# Designing a minibinder against a MobA-like NTP transferase domain

A site where a helix lies beside an exposed strand poses a mixed chemical problem. The strand's backbone offers hydrogen bonds that demand precise alignment, while nonpolar and charged side chains sit close together around it. The target presenting this surface is a MobA-like NTP transferase domain-containing protein from Desulfurococcaceae. All structures and binding effects described here are computed predictions, and none has been measured.

Target sequence: MIPCIVTAAGLSRRFEGNKLLFKYHDRPLIAQTINNIAESKKIGKIIVVTGYMNKEIEDAVIKYVRDERLVFVYNPSYQEGMSSSVKKGVEALISKKERIDGVMVNPGDAAWIHPFIYDLVVDVFYRHRPVIAVASYNGRRGHPIIFSSSLISDLASIDESTRGLKKVLEKYSNSILQIETRYPGVILDFDSYLDYIRVKNALMR

Starting binder, 69 residues: MDDDYYVIRVRGFDRKLRLSDVEAYDLDDNPLPELISVSDDNAVLIPRESLDKIFKVVVPESNTVFVLR

Computed backbone of the complex, before any changes:
């Protein structure tokens, strides 16, 4: 079984307030991300790690998404960066002593990943049994990422002072299975959206 | 360029790609080697009429799976 850790704890450097609450179409960005994951058939628990404006984030999610797999975890160390949130999500998994085959990680602002991509990445992970699997588009790595359960202790030991999650990726760099998809959404996030809007507005003047 | 083919560009391959470096499979993991070919410029070529039969193309040496669904 593969739970998904959604990192929804960070500060929004390029946006006033919290970017995950930005209304995209008819719902907050975080709700779109969680809804896409919740439409998956092959993901176990969905662990939403919150921090900055955690109550507002949780309320936004539960207003738009009803799924029994949802679990909210508060990371009081959220100012230390995304690696601390991944660590917090992994600690929650270990404390429950659930048997897992891997851990999926998806940022809360990676809102353009079609539900079938989550199931596809899980499926390819099980078929190939890599140490790490990463979705990509046009050779660019994006999300989701699945870490094999063999890496749980590495993930539980990450620290931003030692470059955190990047160090794990570098340690296993020759063992990363790249899952090249036809869908650019795997490499998009809120910063990509902001950059697109800036260019579009300049061209439409 | 050629509307008859779907083209997969294999990046980071430091030599000429050979057909033996590439594997194609359907959804049931049955191999479909007859449905692909390899170009001189390190591309995997799939006739468009065969595209819906192939689930993935695997390049083991570059640790990459191209998913076609």
């Amino acid at each position: 079984m593969i739970p998904c850790i959604v990192t929804a704890a960070g500060l929004s450097r390029r946006f006033e307030g919290n970017k995950l609450l930005f209304k995209y179409h008819d719902r907050p960005l975080i709700a779109q991300t969680i809804n896409n994951i919740a439409e998956s058939k092959k993901i176990g628990k969905i662990i939403v790690v919150t921090g900055y404006m955690n109550k507002e984030i949780e309320d936004a999610v539960i207003k738009y998404v009803r799924d029994e797999r949802l679990v909210f975890v508060y990371n009081p160390s959220y100012q230390e960066g995304m690696s601390s949130s991944v660590k917090k999500g992994v600690e929650a998994l270990i404390s429950k002593k659930e048997r897992i085959d891997g851990v999926m990680v998806n940022p809360g602002d990676a809102a353009w990943i079609h539900p079938f991509i989550y199931d596809l990445v899980v499926d390819v992970f099980y078929r190939h049994r890599p140490v790490i699997a990463v979705a990509s588009y046009n050779g660019r790595r994006g999300h989701p990422i699945i870490f094999s359960s063999s890496l749980i202790s590495d993930l539980a030991s990450i620290d931003e002072s030692t470059r955190g999650l990047k160090k794990v990726l570098e340690k296993y760099s020759n063992s990363i299975l790249q899952i090249e998809t036809r869908y650019p959404g795997v490499i998009l996030d809120f910063d990509s959206y902001l950059d697109y809007i800036r260019v579009k507005n300049a061209l439409m003047r | 360029m050629d509307d008859d083919y779907y083209v997969i560009r294999v990046r980071g391959f430091d030599r000429k790609l050979r057909l033996s470096d590439v594997e194609a499979y359907d959804l049931d993991d049955n191999p479909l080697p007859e449905l692909i070919s390899v170009s001189d410029d390190n591309a995997v070529l799939i006739p468009r009429e065969s595209l819906d039969k192939i689930f993935k193309v695997v390049v083991p040496e570059s640790n990459t799976v191209f998913v076609l669904r």

In the starting model, the binder's sixth strand pairs with the target strand at Gln178 and Glu180. Its fifth strand and nearby loops face the target helix bearing Leu120, Val124, Arg127 and His128. Each mutant is made from, and compared with, the best design so far, called the template. All changes are in the binder.

## 1. R11Y and L27Q

The binder bearing R11Y and L27Q is predicted to underperform the template. Both positions lie in loops. Binder Arg11 rests against target Asn138, and the tyrosine keeps that contact while also reaching Gly139. Binder Leu27 forms a backbone hydrogen bond to target Arg127, whereas the glutamine makes no steady contact. The lost bond may outweigh the added packing, but this mutant cannot separate the changes.

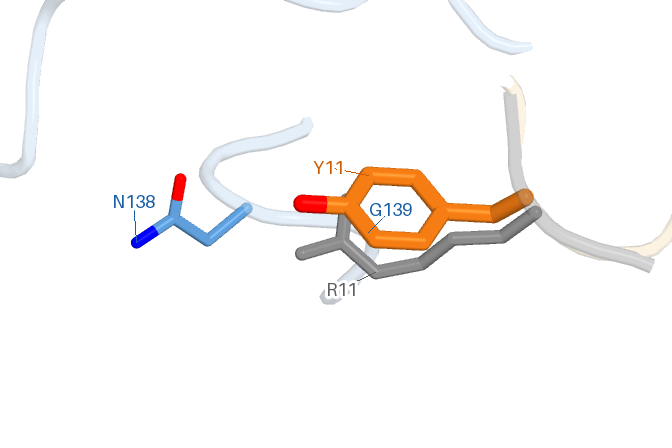
R11Y beside target Asn138 and Gly139, with the old side chain in gray, the new one in orange and target residues in blue. These views use one predicted model apiece and draw its polar contacts as dashes; some don't hold up in repeat predictions, and the text doesn't count them.

## 2. R11Y and F55V

What happens to predicted binding with R11Y and F55V is that it goes down. The mutant has no reliable modelled position on the target, so its contacts cannot be read. In the template, Phe55 extends from the fifth strand onto target Leu120 and Arg127. Valine is probably too short to cover the same surface, although the tyrosine at loop position 11 may share the blame.

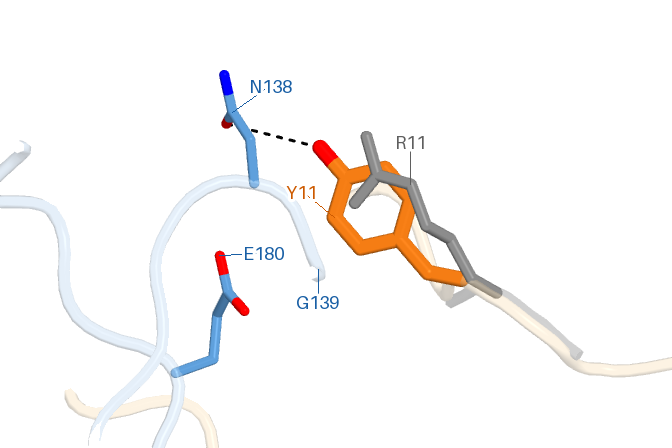
R11Y with target Asn138, Gly139 and Glu180.

## 3. F66H

With F66H applied, binding to the target is presumably maintained. On the sixth strand, histidine lies against target Glu180 just as phenylalanine does, which suggests that a smaller, more polar ring serves equally well. Elsewhere, binder Asn63 loses its hydrogen bond to the backbone of target Asn174 with no evident net cost. The template keeps Phe66.

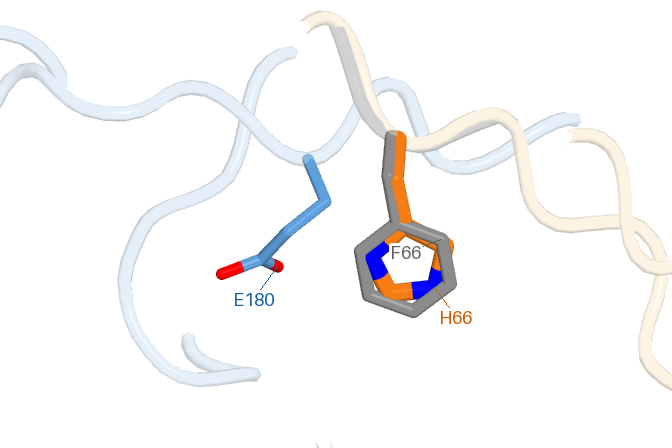
F66H next to target Glu180.

## 4. L68R

The binder bearing L68R falls far short of the template in the prediction. Leu68, in the tail after the sixth strand, makes a backbone hydrogen bond to target Arg182, but the mutant cannot be placed with confidence. Arginine could in principle make the same bond, so the side chain is the likely problem. Its positive charge may repel Arg182, or the leucine may be needed to hold the tail in shape.

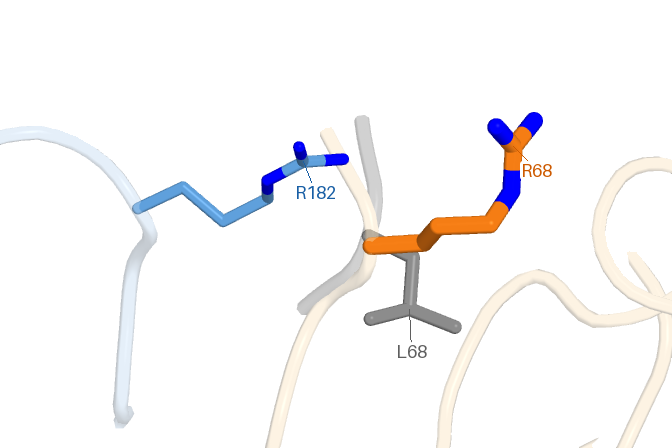
L68R near target Arg182.

## 5. L27R and R69N

With L27R and R69N, predicted binding goes down. Arginine at loop position 27, like glutamine before it, loses the backbone hydrogen bond to target Arg127, and it also brings a like charge into that region. At the binder's C-terminus, Arg69 only grazes target Phe116 and Tyr183, and asparagine only grazes Arg182. Position 27 is therefore the likelier cause, though it is not tested alone here.

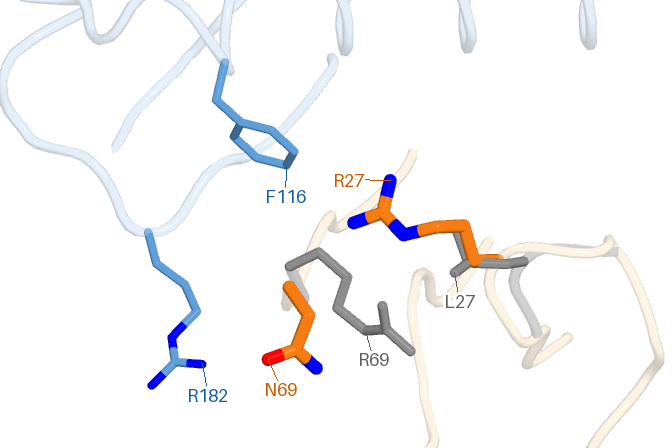
L27R and R69N, with target Phe116 and Arg182.

## 6. R69V

With R69V applied, binding is expected to be enhanced. Where the terminal arginine scarcely meets the target, valine settles against Leu120 and forms a backbone hydrogen bond to Tyr183. Binder Tyr6 also gains contact with target Arg182. A compact nonpolar side chain appears to suit this hydrophobic patch better than a long charged one, helping to anchor the tail. This mutant becomes the template.

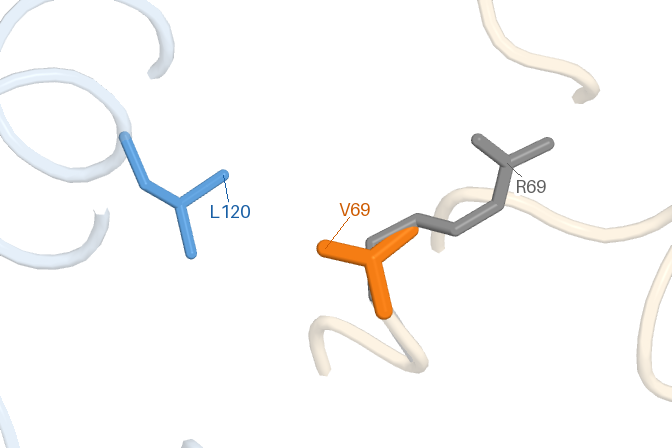
R69V beside target Leu120.

## 7. D29Q

The binder bearing D29Q is predicted to perform far below the template. Asp29 sits in a loop and forms a salt bridge with target Arg127. Glutamine can hydrogen-bond but has no charge to pair with the arginine, and the mutant finds no dependable binding position. Since this is the only change, the salt bridge is probably a major anchor.

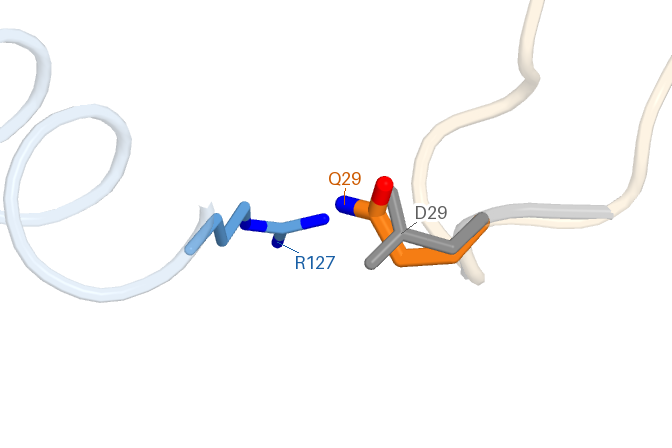
D29Q near target Arg127, with the mutant laid onto the template's pose.

## 8. L27A

What L27A does to predicted binding is to lower it. The loop's backbone hydrogen bond to target Arg127 disappears again, this time with no accompanying change. Glutamine, arginine and alanine differ widely in size and charge, yet none preserves the bond. The inference is that the leucine side chain shapes the loop so that its backbone can reach Arg127.

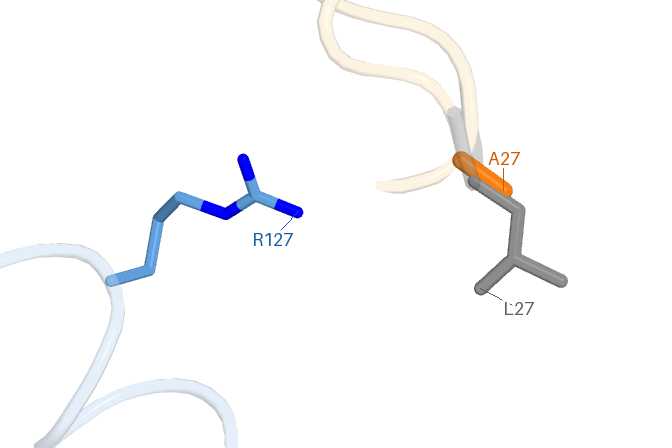
L27A near target Arg127.

## 9. R11A and L68N

With R11A and L68N applied, binding is presumably much reduced. No convincing arrangement of the complex emerges. In the template, these loop residues touch target Asn138 and hydrogen-bond to target Arg182, respectively. Asparagine is neutral, so charge repulsion cannot explain both substitutions tried at position 68. A need for leucine's nonpolar bulk would fit both, although R11A may contribute here.

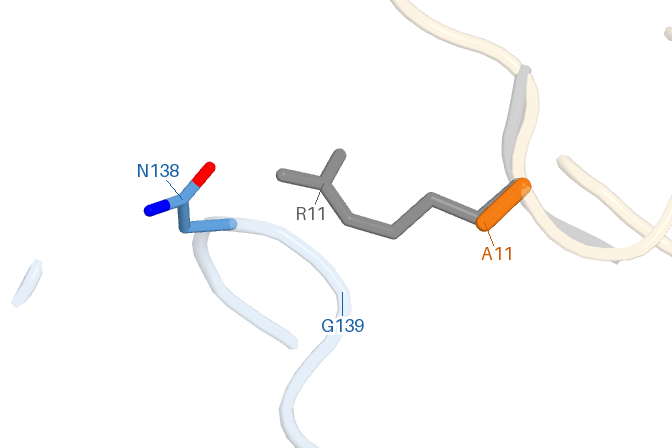
R11A near target Asn138 and Gly139, with the mutant laid onto the template's pose.

## 10. K56E and F66Y

The binder bearing K56E and F66Y outperforms the template in the prediction. On the fifth strand, Lys56 hydrogen-bonds to target His128 but holds a positive charge close to Arg127. Glutamate keeps the hydrogen bond and turns that repulsion into a salt bridge. Tyr66 lies on target Glu180 as phenylalanine does.

Binder Asp26 also gains a backbone hydrogen bond to Arg127, Asp29 now packs against that arginine, and Phe55 reaches target Val124. Binder Arg11 leaves target Asn138, which suggests that this contact is dispensable. The charge reversal is the more plausible source of the gain, but neither change is isolated. Both enter the template.

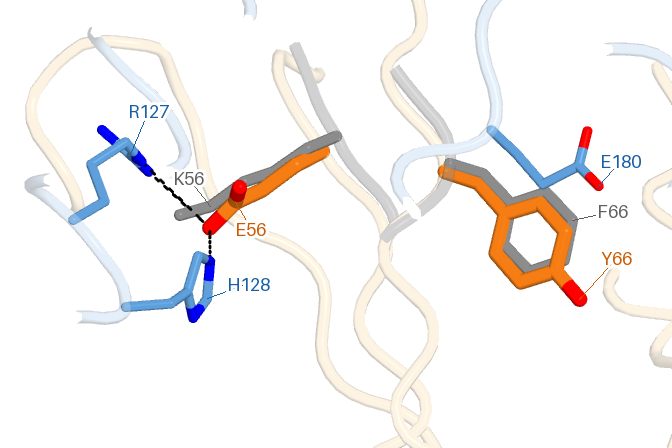
K56E and F66Y with target Arg127, His128 and Glu180.

## 11. E56Q and V67A

With E56Q and V67A, predicted binding drops steeply. Gln56 keeps the hydrogen bond to target His128 but cannot form the salt bridge to Arg127. Binder Asp26 loses its bond to that arginine and Asp29 its packing there, while Arg11 returns to target Asn138. On the sixth strand, Ala67 retains valine's backbone pairing with target Glu180 and still touches Leu120, though with less nonpolar surface. The missing charge and the smaller side chain could each account for part of the decline.

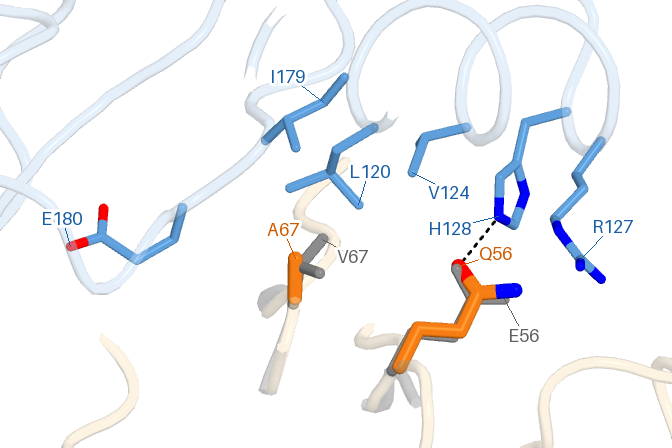
E56Q and V67A, with target residues including Leu120, Arg127, His128 and Glu180.

## 12. D26I and V65A

With D26I and V65A applied, binding is expected to be greatly reduced. On the sixth strand, Ala65 still pairs with the backbone of target Gln178 and Glu180, but gives up valine's packing against His128 and Leu177. In the loop, Ile26 lacks the backbone hydrogen bond that aspartate makes to target Arg127.

The neighboring contacts with Arg127 go too, including the Leu27 hydrogen bond and the Asp29 salt bridge, although binder Tyr25 now leans on the arginine. Either change could be responsible, and intact strand pairing appears insufficient to make up for these losses.

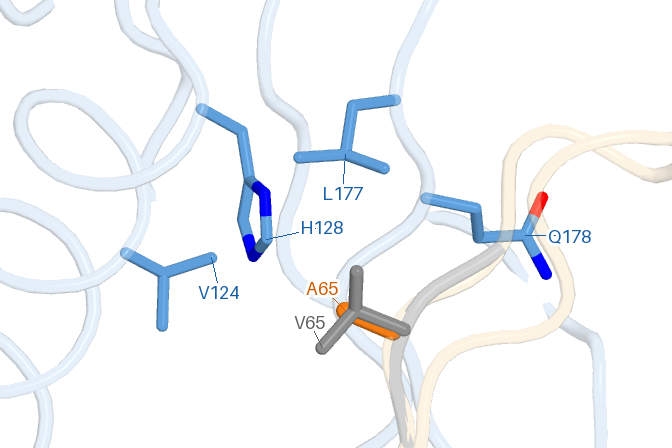
V65A with target Val124, His128, Leu177 and Gln178.

## 13. N63Q

The binder bearing N63Q is predicted to fare far worse than the template. Asn63, in the loop leading into the sixth strand, hydrogen-bonds to the backbone of target Asn174. Glutamine, one methylene longer, bonds instead to the backbone of Ser173 and Ile176 and rests against Asn174. Its main-chain pairing with Gln178 survives.

Farther away, binder Val58 loses contact with target His128, and Val69 with Leu120. The Asn174 bond alone is unlikely to explain the outcome, since F66H loses it without penalty. The longer side chain may instead nudge the binder out of its best fit.

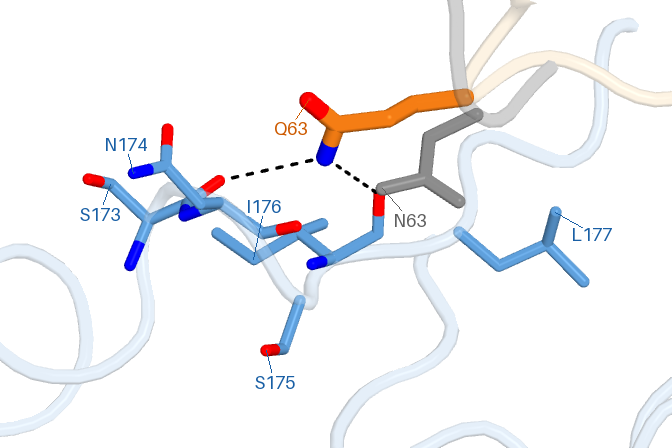
N63Q beside the target stretch from Ser173 to Leu177.

## 14. T64Q and V67N

With T64Q and V67N, predicted binding falls sharply. The mutant's position on the target is too uncertain to interpret. In the template's sixth strand, Thr64 lies against target Gln178, while Val67 covers Leu120 and pairs with Glu180. Both are β-branched residues that favor strand geometry, which neither replacement is. Asparagine would also put a polar amide against a hydrophobic patch. These are plausible costs, but their shares are unknown.

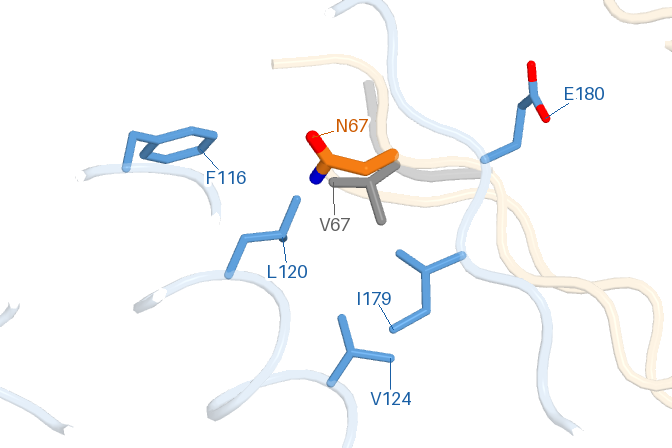
V67N with target Phe116, Leu120, Val124, Ile179 and Glu180.

## 15. S62L

With S62L applied, binding is presumably enhanced. Neither serine nor leucine at this loop position touches the target steadily, and the only difference noted elsewhere is that binder Val58 leaves target His128. The contacts do not explain the gain. Leucine might steady the loop before the sixth strand, but that is conjecture. The change is kept.

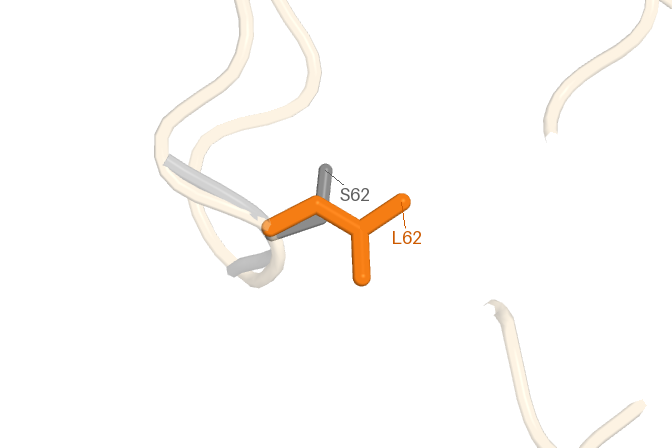
S62L, with no target residue close enough to be drawn.

## The resulting design

The best design carries K56E, S62L, F66Y and R69V. It is predicted to bind far better than the starting binder, and its interface is modelled with confidence.

Final sequence: MDDDYYVIRVRGFDRKLRLSDVEAYDLDDNPLPELISVSDDNAVLIPRESLDKIFEVVVPELNTVYVLV

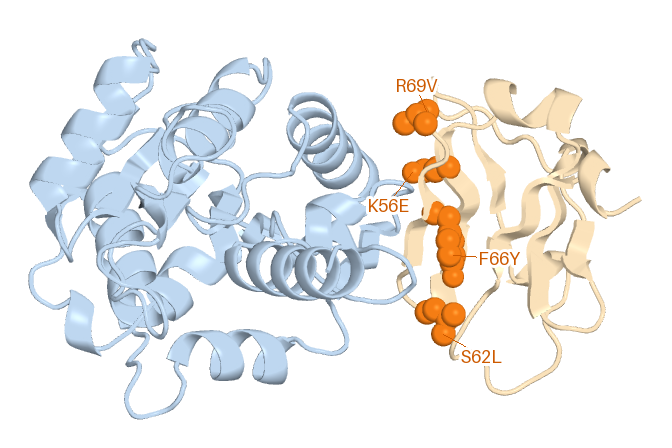
The final complex, with the target in pale blue, the binder in pale orange and side chains that differ from the start as orange spheres.

## What the target wants

The predictions favor a binder strand paired with target Gln178 and Glu180 and supported by nonpolar side chains. Binder Val65 covers target His128 and Leu177, Val67 meets Leu120, Ile179 and Thr181, and Val69 reaches Phe116 and Leu120. Phe55 spans the target helix from Leu120 to Arg127. Mutants with smaller or polar residues at 55, 65 or 67 fare worse, though each also carries another change. Position 66 accepts several aromatic rings against target Glu180.

Around target Arg127, the predictions favor negative charge from binder Asp29 and Glu56, along with backbone hydrogen bonds from Asp26 and Leu27. They also favor the short amide of Asn63 and leucine at 27, 62 and 68, where the side chain may matter for the binder's own shape. They argue against neutralizing the acidic partners of Arg127, placing positive charges near Arg127 or Arg182, lengthening Asn63, or replacing a residue on the assumption that only its backbone matters.